A binder for this site on a HAD domain-containing protein from Burkholderiales had to cover exposed aromatic and aliphatic side chains while also accommodating the acids, arginines and backbone polar groups scattered among them. Covering a greasy surface is generally rewarding, but burying a polar group without a partner is costly. All the complexes described here were modeled, and the binding outcomes are predictions drawn from them, not measurements.

The target sequence: MILFLDFDGVTHPFGCTIDQYFNRLNLLETWLRQQPGVNIVISSSWRVAHPFDEMQSFFSTDIQPRVIGATPIIKRDNWEQFDGEPPPTRFEREIEVTRWIAARAEPWHAWAALDDQAWLYKPFNPRVVLCDGRVGLTQRELARLDGILGLAPGLKV

The starting design, a 65-residue minibinder with two helices: MSWRERLREEYRRWRPYVFEALREAREYYRALKRNGTADEDDEEYFEEWMRSFANFEEFMREFDR

This is the structural model for those sequences.
């Protein structure tokens, strides 16, 4: 099972100070320890400027092996060509996520995305959980992920 | 370029498409309601999606100060 993980507005409030970075990560890691079948793929824009090994090191040492990759960067061959170039690709992060899944030899049946930016996904994508970016992730988002990934929070079925 | 400056530029780049995306999400949800197919989960998703768009407008206002 794969969780595609954003950082800004998820693992910490969007626009927070440096001392607040990753202040919600302990909630996620507590959940990951309860859900040992879930692996992390980083979908954050941090992956553009930060090496994978550095981003992996943000996590606790027991969780680091479960951070297995990062989504591909959509080619921005024309990044400097704002003038007269076509607009950005709609639903850009959903495309990056689906490209990561498609590149696997054995495509995953269960995945979810945890993010705060609705416009990066097709409207109402049932695999996307949107945090309040002013707060970051809470127990409510984690409970939603259990349902999407087919994880029972309690044995009801 | 600083990380904050990169975020500010990306948000300015997305701004016209965010408003179009908001309109599309509202129209999609209205169609679900008209067809009688919206359930409690769909209403919760709609509220979450609308909150994200509202947060975008607030963040843009903060970046433009």
């Amino acid at each position: 099972m794969i969780l595609f993980l954003d950082f800004d507005g998820v693992t910490h409030p969007f626009g927070c100070t440096i001392d607040q970075y990753f202040n919600r990560l302990n909630l996620l890691e507590t959940w990951l320890r309860q859900q040992p079948g879930v692996n992390i793929v980083i979908s954050s824009s941090w992956r553009v400027a930060h090496p994978f090994d550095e981003m992996q090191s943000f996590f606790s040492t027991d969780i680091q092996p479960r951070v297995i990759g990062a989504t591909p960067i959509i080619k921005r061959d024309n990044w400097e060509q704002f003038d007269g170039e076509p607009p950005p690709t709609r639903f850009e992060r959903e495309i990056e996520v689906t490209r990561w899944i498609a590149a696997r030899a054995e495509p995953w049946h269960a995945w979810a995305a945890l993010d705060d930016q609705a416009w990066l996904y097709k409207p109402f994508n049932p695999r996307v959980v949107l945090c309040d970016g002013r707060v970051g992730l809470t127990q409510r988002e984690l409970a939603r992920l259990d349902g999407i990934l087919g994880l029972a929070p309690g044995l009801k079925v | 370029m600083s990380w904050r400056e990169r975020l500010r530029e990306e948000y300015r780049r997305w701004r016209p498409y965010v408003f179009e995306a908001l309109r599309e999400a509202r129209e999609y949800y209205r169609a679900l309601k008209r067809n009688g197919t919206a359930d409690e989960d769909d209403e919760e998703y709609f509220e979450e999606w609308m909150r994200s768009f509202a947060n975008f407008e607030e963040f843009m206002r903060e970046f433009d100060r």

Each step made replacements in the binder and was compared with the parent sequence, the best design up to that point.

The first step, S52M/F53V/F63Y, ranked far lower and was discarded. Binder S52 had hydrogen bonded to the backbone of target D116 and A118, while the two phenylalanines had covered target A118, W119 and F14. Methionine has no hydroxyl to make those bonds, but the variant had no reliable placement, and the loss could not be assigned to one replacement.

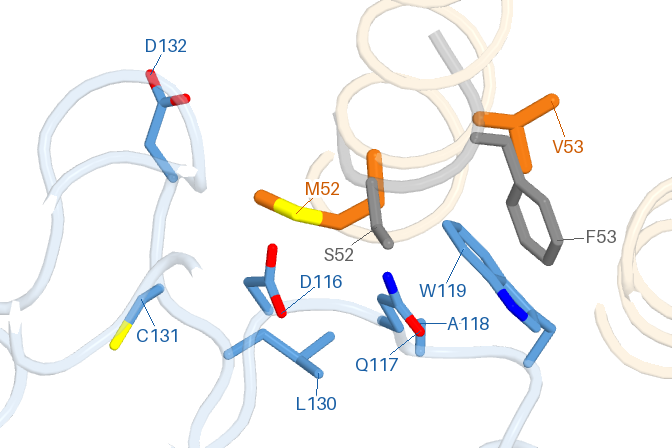
S52M and F53V near target D116, A118 and W119, with old side chains gray, new ones orange and target residues blue. In every panel, a dashed line is a polar contact in that particular model; some don't hold up in repeat predictions, and the text doesn't count them.

R13Y/A25V came out ahead in the prediction and became the parent sequence. The arginine had paired with target E92 but also lay near the like charge of target R76; the tyrosine made no persistent contact. In the same helix, valine packed against target P123 and F124, which alanine had only grazed. Relieved repulsion, added hydrophobic contact or both may have helped.

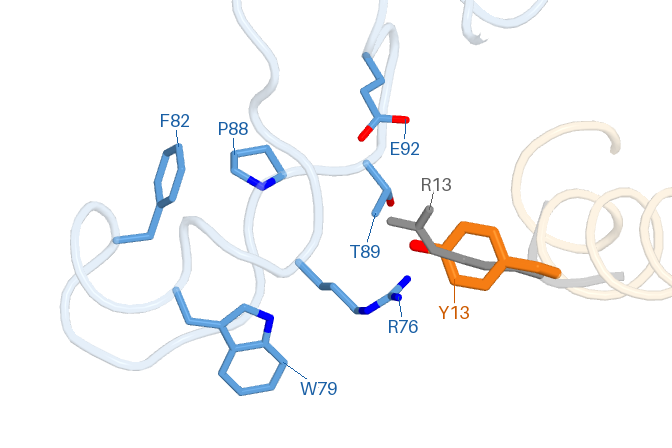
R13Y beside target R76, P88 and E92.

F56Y ranked higher and was carried forward. Both rings lay against target W119, and binder F59 picked up contact with target R134. The added hydroxyl had no evident partner, so the contacts did little to explain the gain.

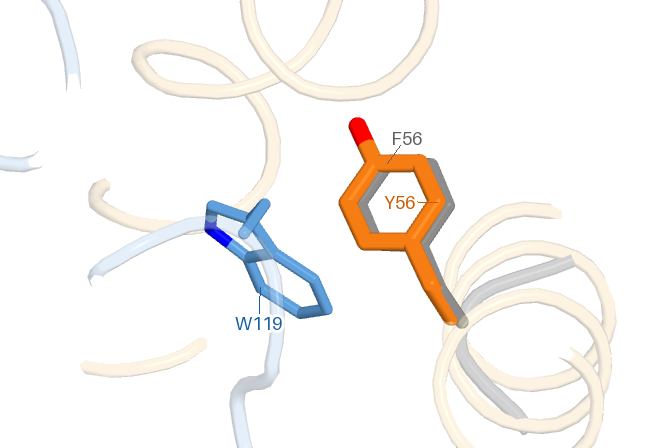
F56Y beside target W119.

D42Q left the prediction about level and was not adopted. The longer, neutral glutamine packed against target F124, which aspartate had scarcely reached, and binder N55 gained a hydrogen bond to target R134. Evidently, extra contacts need not improve a design.

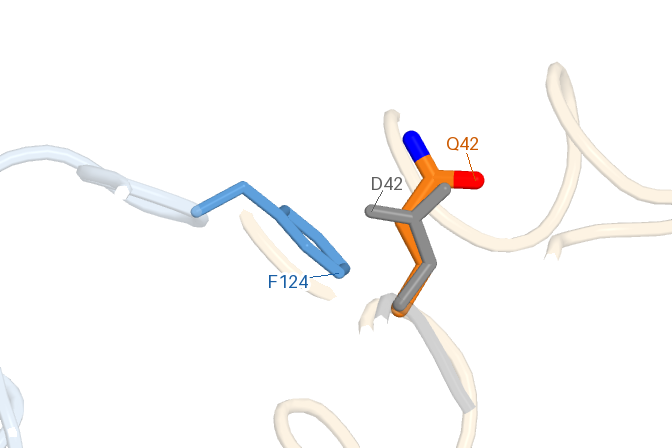
D42Q beside target F124.

W49F/F59L was computed to be unfavorable and was dropped. The smaller ring at binder position 49 kept target A118 but lost W119, and the leucine kept target F14 but lost R134. Binder L32 and F46 also came away from target F124. Shrinking both side chains may have loosened the packing in this background, though neither was tested alone.

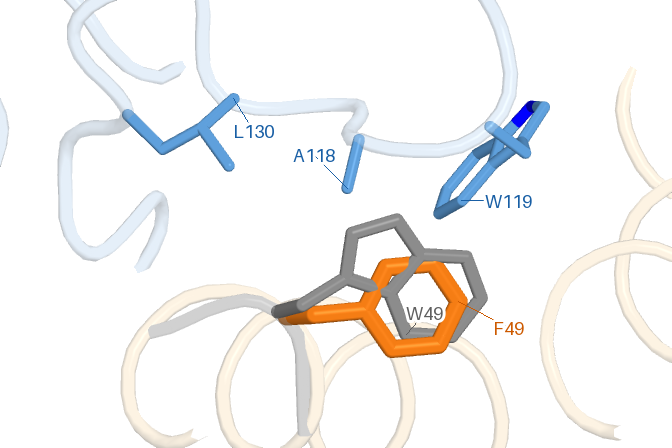
W49F with target A118, W119 and L130.

E10I/Y13K/F46A came out far behind, with no dependable docking arrangement. In the parent sequence, which stayed in place, binder E10 had brushed target S45, Y13 had by now settled against target R76, and F46 had rested on target F124. Restoring a positive charge near R76 and removing an aromatic ring were both plausible costs.

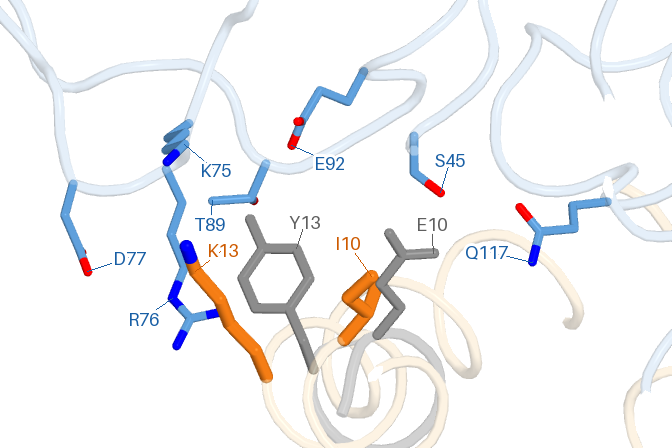
Y13K and E10I near target S45 and R76, with the variant laid onto the earlier design's pose.

W3R/Y11F/D42Q was predicted to strengthen binding, and all three replacements were kept. Tryptophan had hardly reached target Y21, whereas arginine formed a salt bridge with target D8, hydrogen bonded to S45 and lay along Y21 and W46. Its long chain and charged tip suited an acid surrounded by rings. Binder F11 gave up the tyrosine's hydrogen bond to target Q117 but packed against F14, Q117 and W119, and binder R4 gained a bond to the target G15 backbone. Binder Q42 again met target F124; since it had been neutral alone, the gain probably came from the first helix.

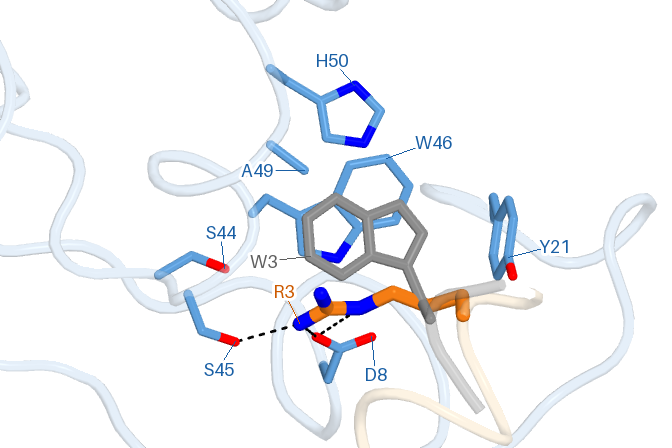
W3R among target D8, Y21, S45 and W46.

Y17K ranked lower and was not retained. The tyrosine had spread across target P88, R90 and W119. Lysine instead bonded to the target T89 backbone and paired with E92, while binder R3, L7 and E10 each lost contact with a partner. The new polar interactions apparently did not repay exchanging a neutral packing group for a positive charge in the neighborhood of R90.

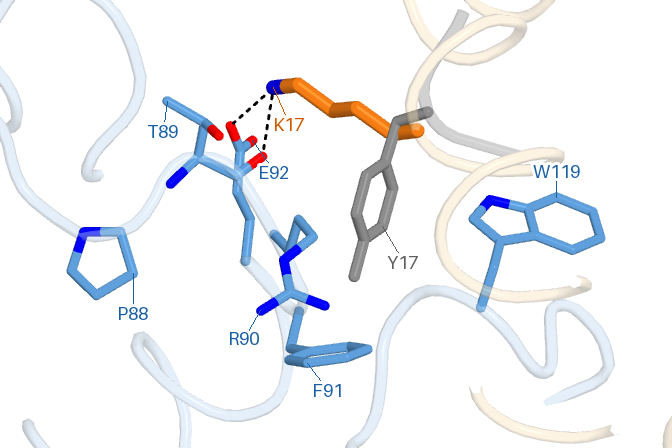
Y17K with target P88, T89, R90, E92 and W119.

E24M/Y28Q/S52A was computed to be strongly unfavorable and was set aside. It removed a salt bridge to target R90, a ring on F124 and the serine's backbone bonds, and the binder docked differently. Binder M24 now lay on target L130 and A52 on F124, while Q28 took over the backbone of target D116 and A118. With the whole binder displaced, these contacts said little about any one replacement in the original orientation.

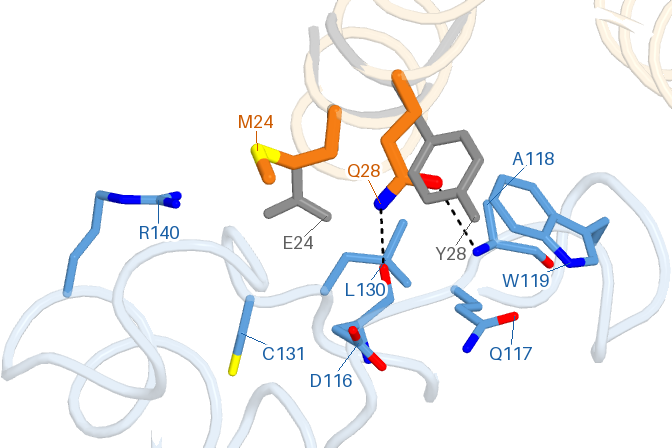
Y28Q and E24M near target D116, A118 and L130, with the old binder laid onto the new pose.

E24F/R51Q came out behind the parent sequence and was abandoned. Phenylalanine lost the salt bridge to target R90 and only skimmed R90 and P123. Binder R51 had bonded to the target L130 backbone and packed on D132, but the shorter glutamine barely reached D132 and R134. Any relief of repulsion from target R140 seemed too small to cover the losses.

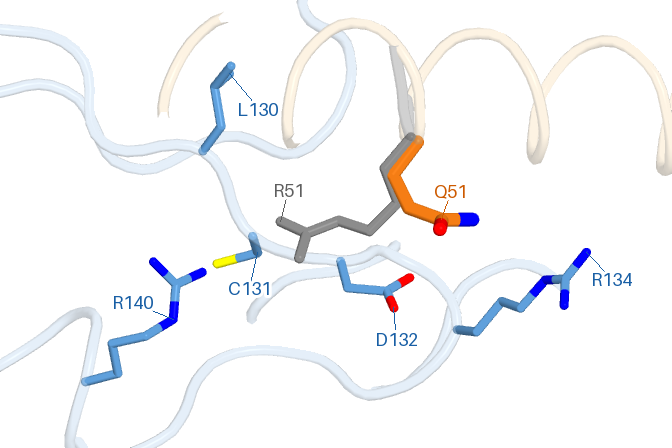
R51Q near target L130, D132, R134 and R140.

L7M/S52Y was predicted to weaken binding greatly and was rejected. Binder L7 had packed against target D8 and F14, and the variant could not be placed with confidence. Leucine to methionine is a mild change, so suspicion fell on the tyrosine, whose hydroxyl sits at the end of a bulky ring where serine had fitted close to the target backbone.

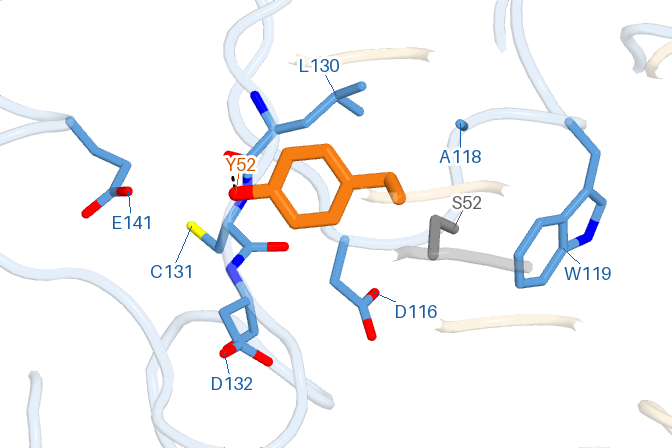
S52Y near target D116, A118 and W119.

E24D/F59V ranked about the same, leaving the parent sequence unchanged. Aspartate preserved the salt bridge to target R90, and valine still touched target F14, although it lost R134. A large ring at binder position 59 therefore seemed dispensable.

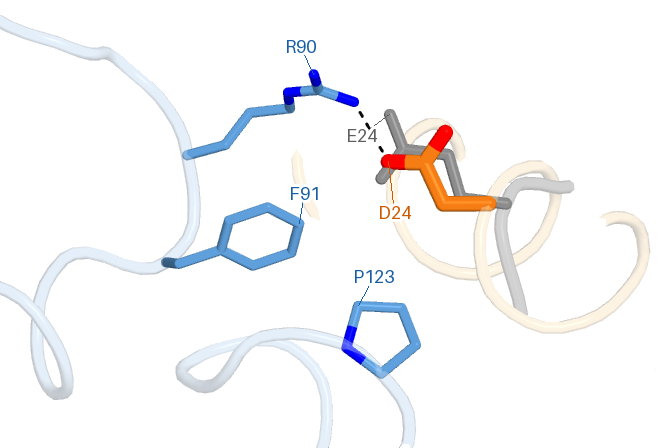
E24D with target R90, F91 and P123.

R3H/V25I/S52T ranked much lower and went no further. Histidine hydrogen bonded to target D8 and W46 but lacked the arginine's salt bridge and its contacts with S45 and Y21. Isoleucine packed on target P123 and F124 as valine had. Threonine touched target A118 without making the serine's backbone bonds, suggesting that even an added methyl group could disturb their geometry. Positions 3 and 52 were both suspects.

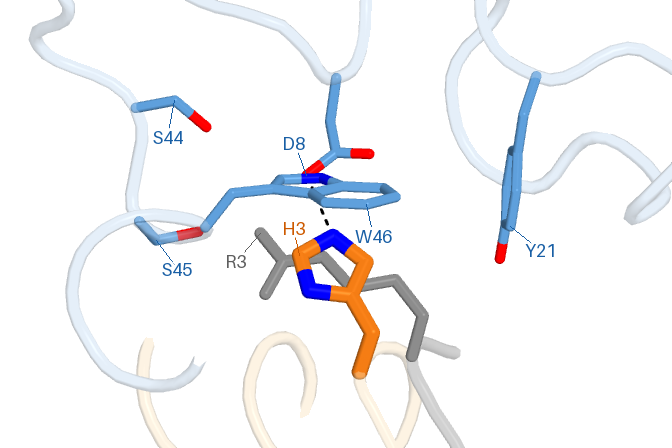
R3H among target D8, Y21, S45 and W46.

R3Y/W49F/R51A fell far behind in the prediction and was discarded. Tyrosine hydrogen bonded to target D8 and H12 and packed extensively, but could not supply a positive charge. Binder F49 again held target A118 without W119, and alanine gave up the arginine's hold on target L130 and D132. Binder F11 also lost target W119, and V25 and Y29 lost F124. Removing both arginines was a plausible cause, although not an isolated one.

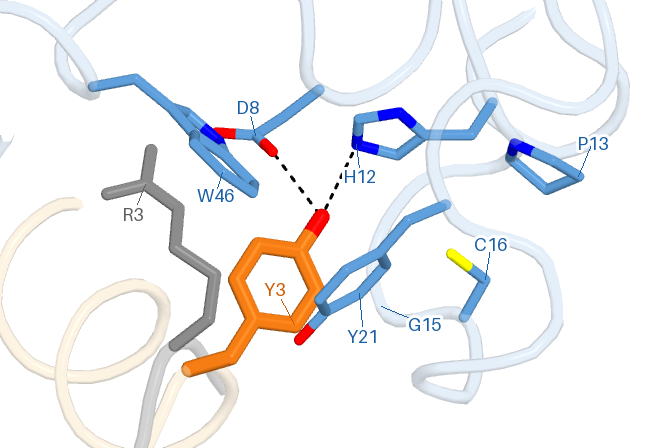
R3Y with target D8, H12, G15, Y21 and W46.

L7D/Y17M was computed to be roughly neutral and was not taken up. Aspartate kept target F14 but lost D8, methionine retained only target R90, and hydrogen bonds to target S45 and G15 disappeared. Binder W14 gained contact with target Q117, but the contacts did not really explain why so many losses were tolerated.

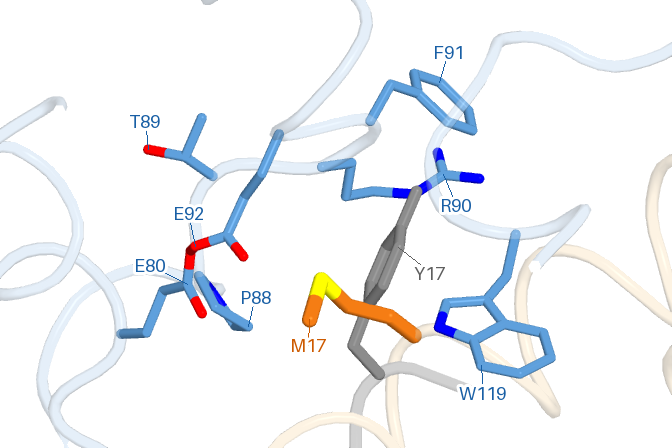
Y17M near target P88, R90 and W119.

W14Q/E24M/W49F came out ahead and became the parent sequence. Binder W14 had packed against target P88, E92, W119 and L120; glutamine replaced that bulk with hydrogen bonds to Q117 and W119. Methionine traded the salt bridge with target R90 for packing on F91. Binder F49 this time reached both target A118 and W119, although V25, Y29 and L32 lost F124. E24M and W49F had both appeared in lower-ranked variants, so either their effects depended on context or their companions had decided the outcomes.

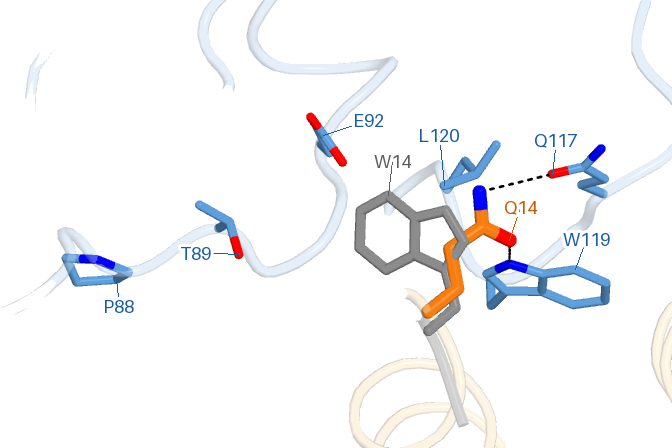
W14Q with target P88, E92, Q117, W119 and L120.

That design was the best overall and ranked far higher than the start, with a confidently modeled interface. It carried W3R/Y11F/R13Y/W14Q/E24M/A25V/D42Q/W49F/F56Y.

Its sequence: MSRRERLREEFRYQRPYVFEALRMVREYYRALKRNGTADEDQEEYFEEFMRSFANYEEFMREFDR

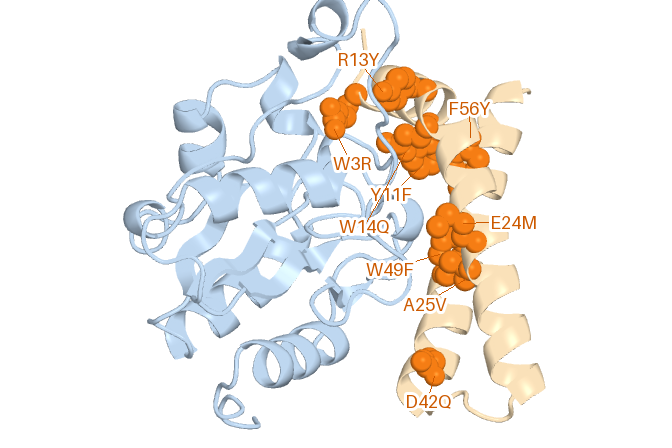
The whole final complex, with the target pale blue, the binder pale orange and side chains that differ from the start as orange spheres.

The predictions favored a binder that surrounded target W119 with packing groups, here F11, V18, A21, F49 and Y56, with glutamine at 14 supplying hydrogen bonds. Tyrosine at 56 was the only replacement shown to help alone. Hydrophobic side chains at binder 24, 25, 28 and 45 covered target F91, P123 and F124, while position 59 tolerated a smaller one against target F14.

Among polar contacts, the predictions favored arginine at binder 3 for target D8, serine at 52 for the backbone of target D116 and A118, and arginine at 51 for the backbone around target L130. Every variant that replaced one of these ranked lower, although always with other replacements present. Binder glutamates at 20, 44, 48 and 58 paired with the target's arginines but were never varied. The changes to avoid were lysine at 17, probably a positive charge at 13, and above all the loss of the small, unbranched hydroxyl side chain at 52.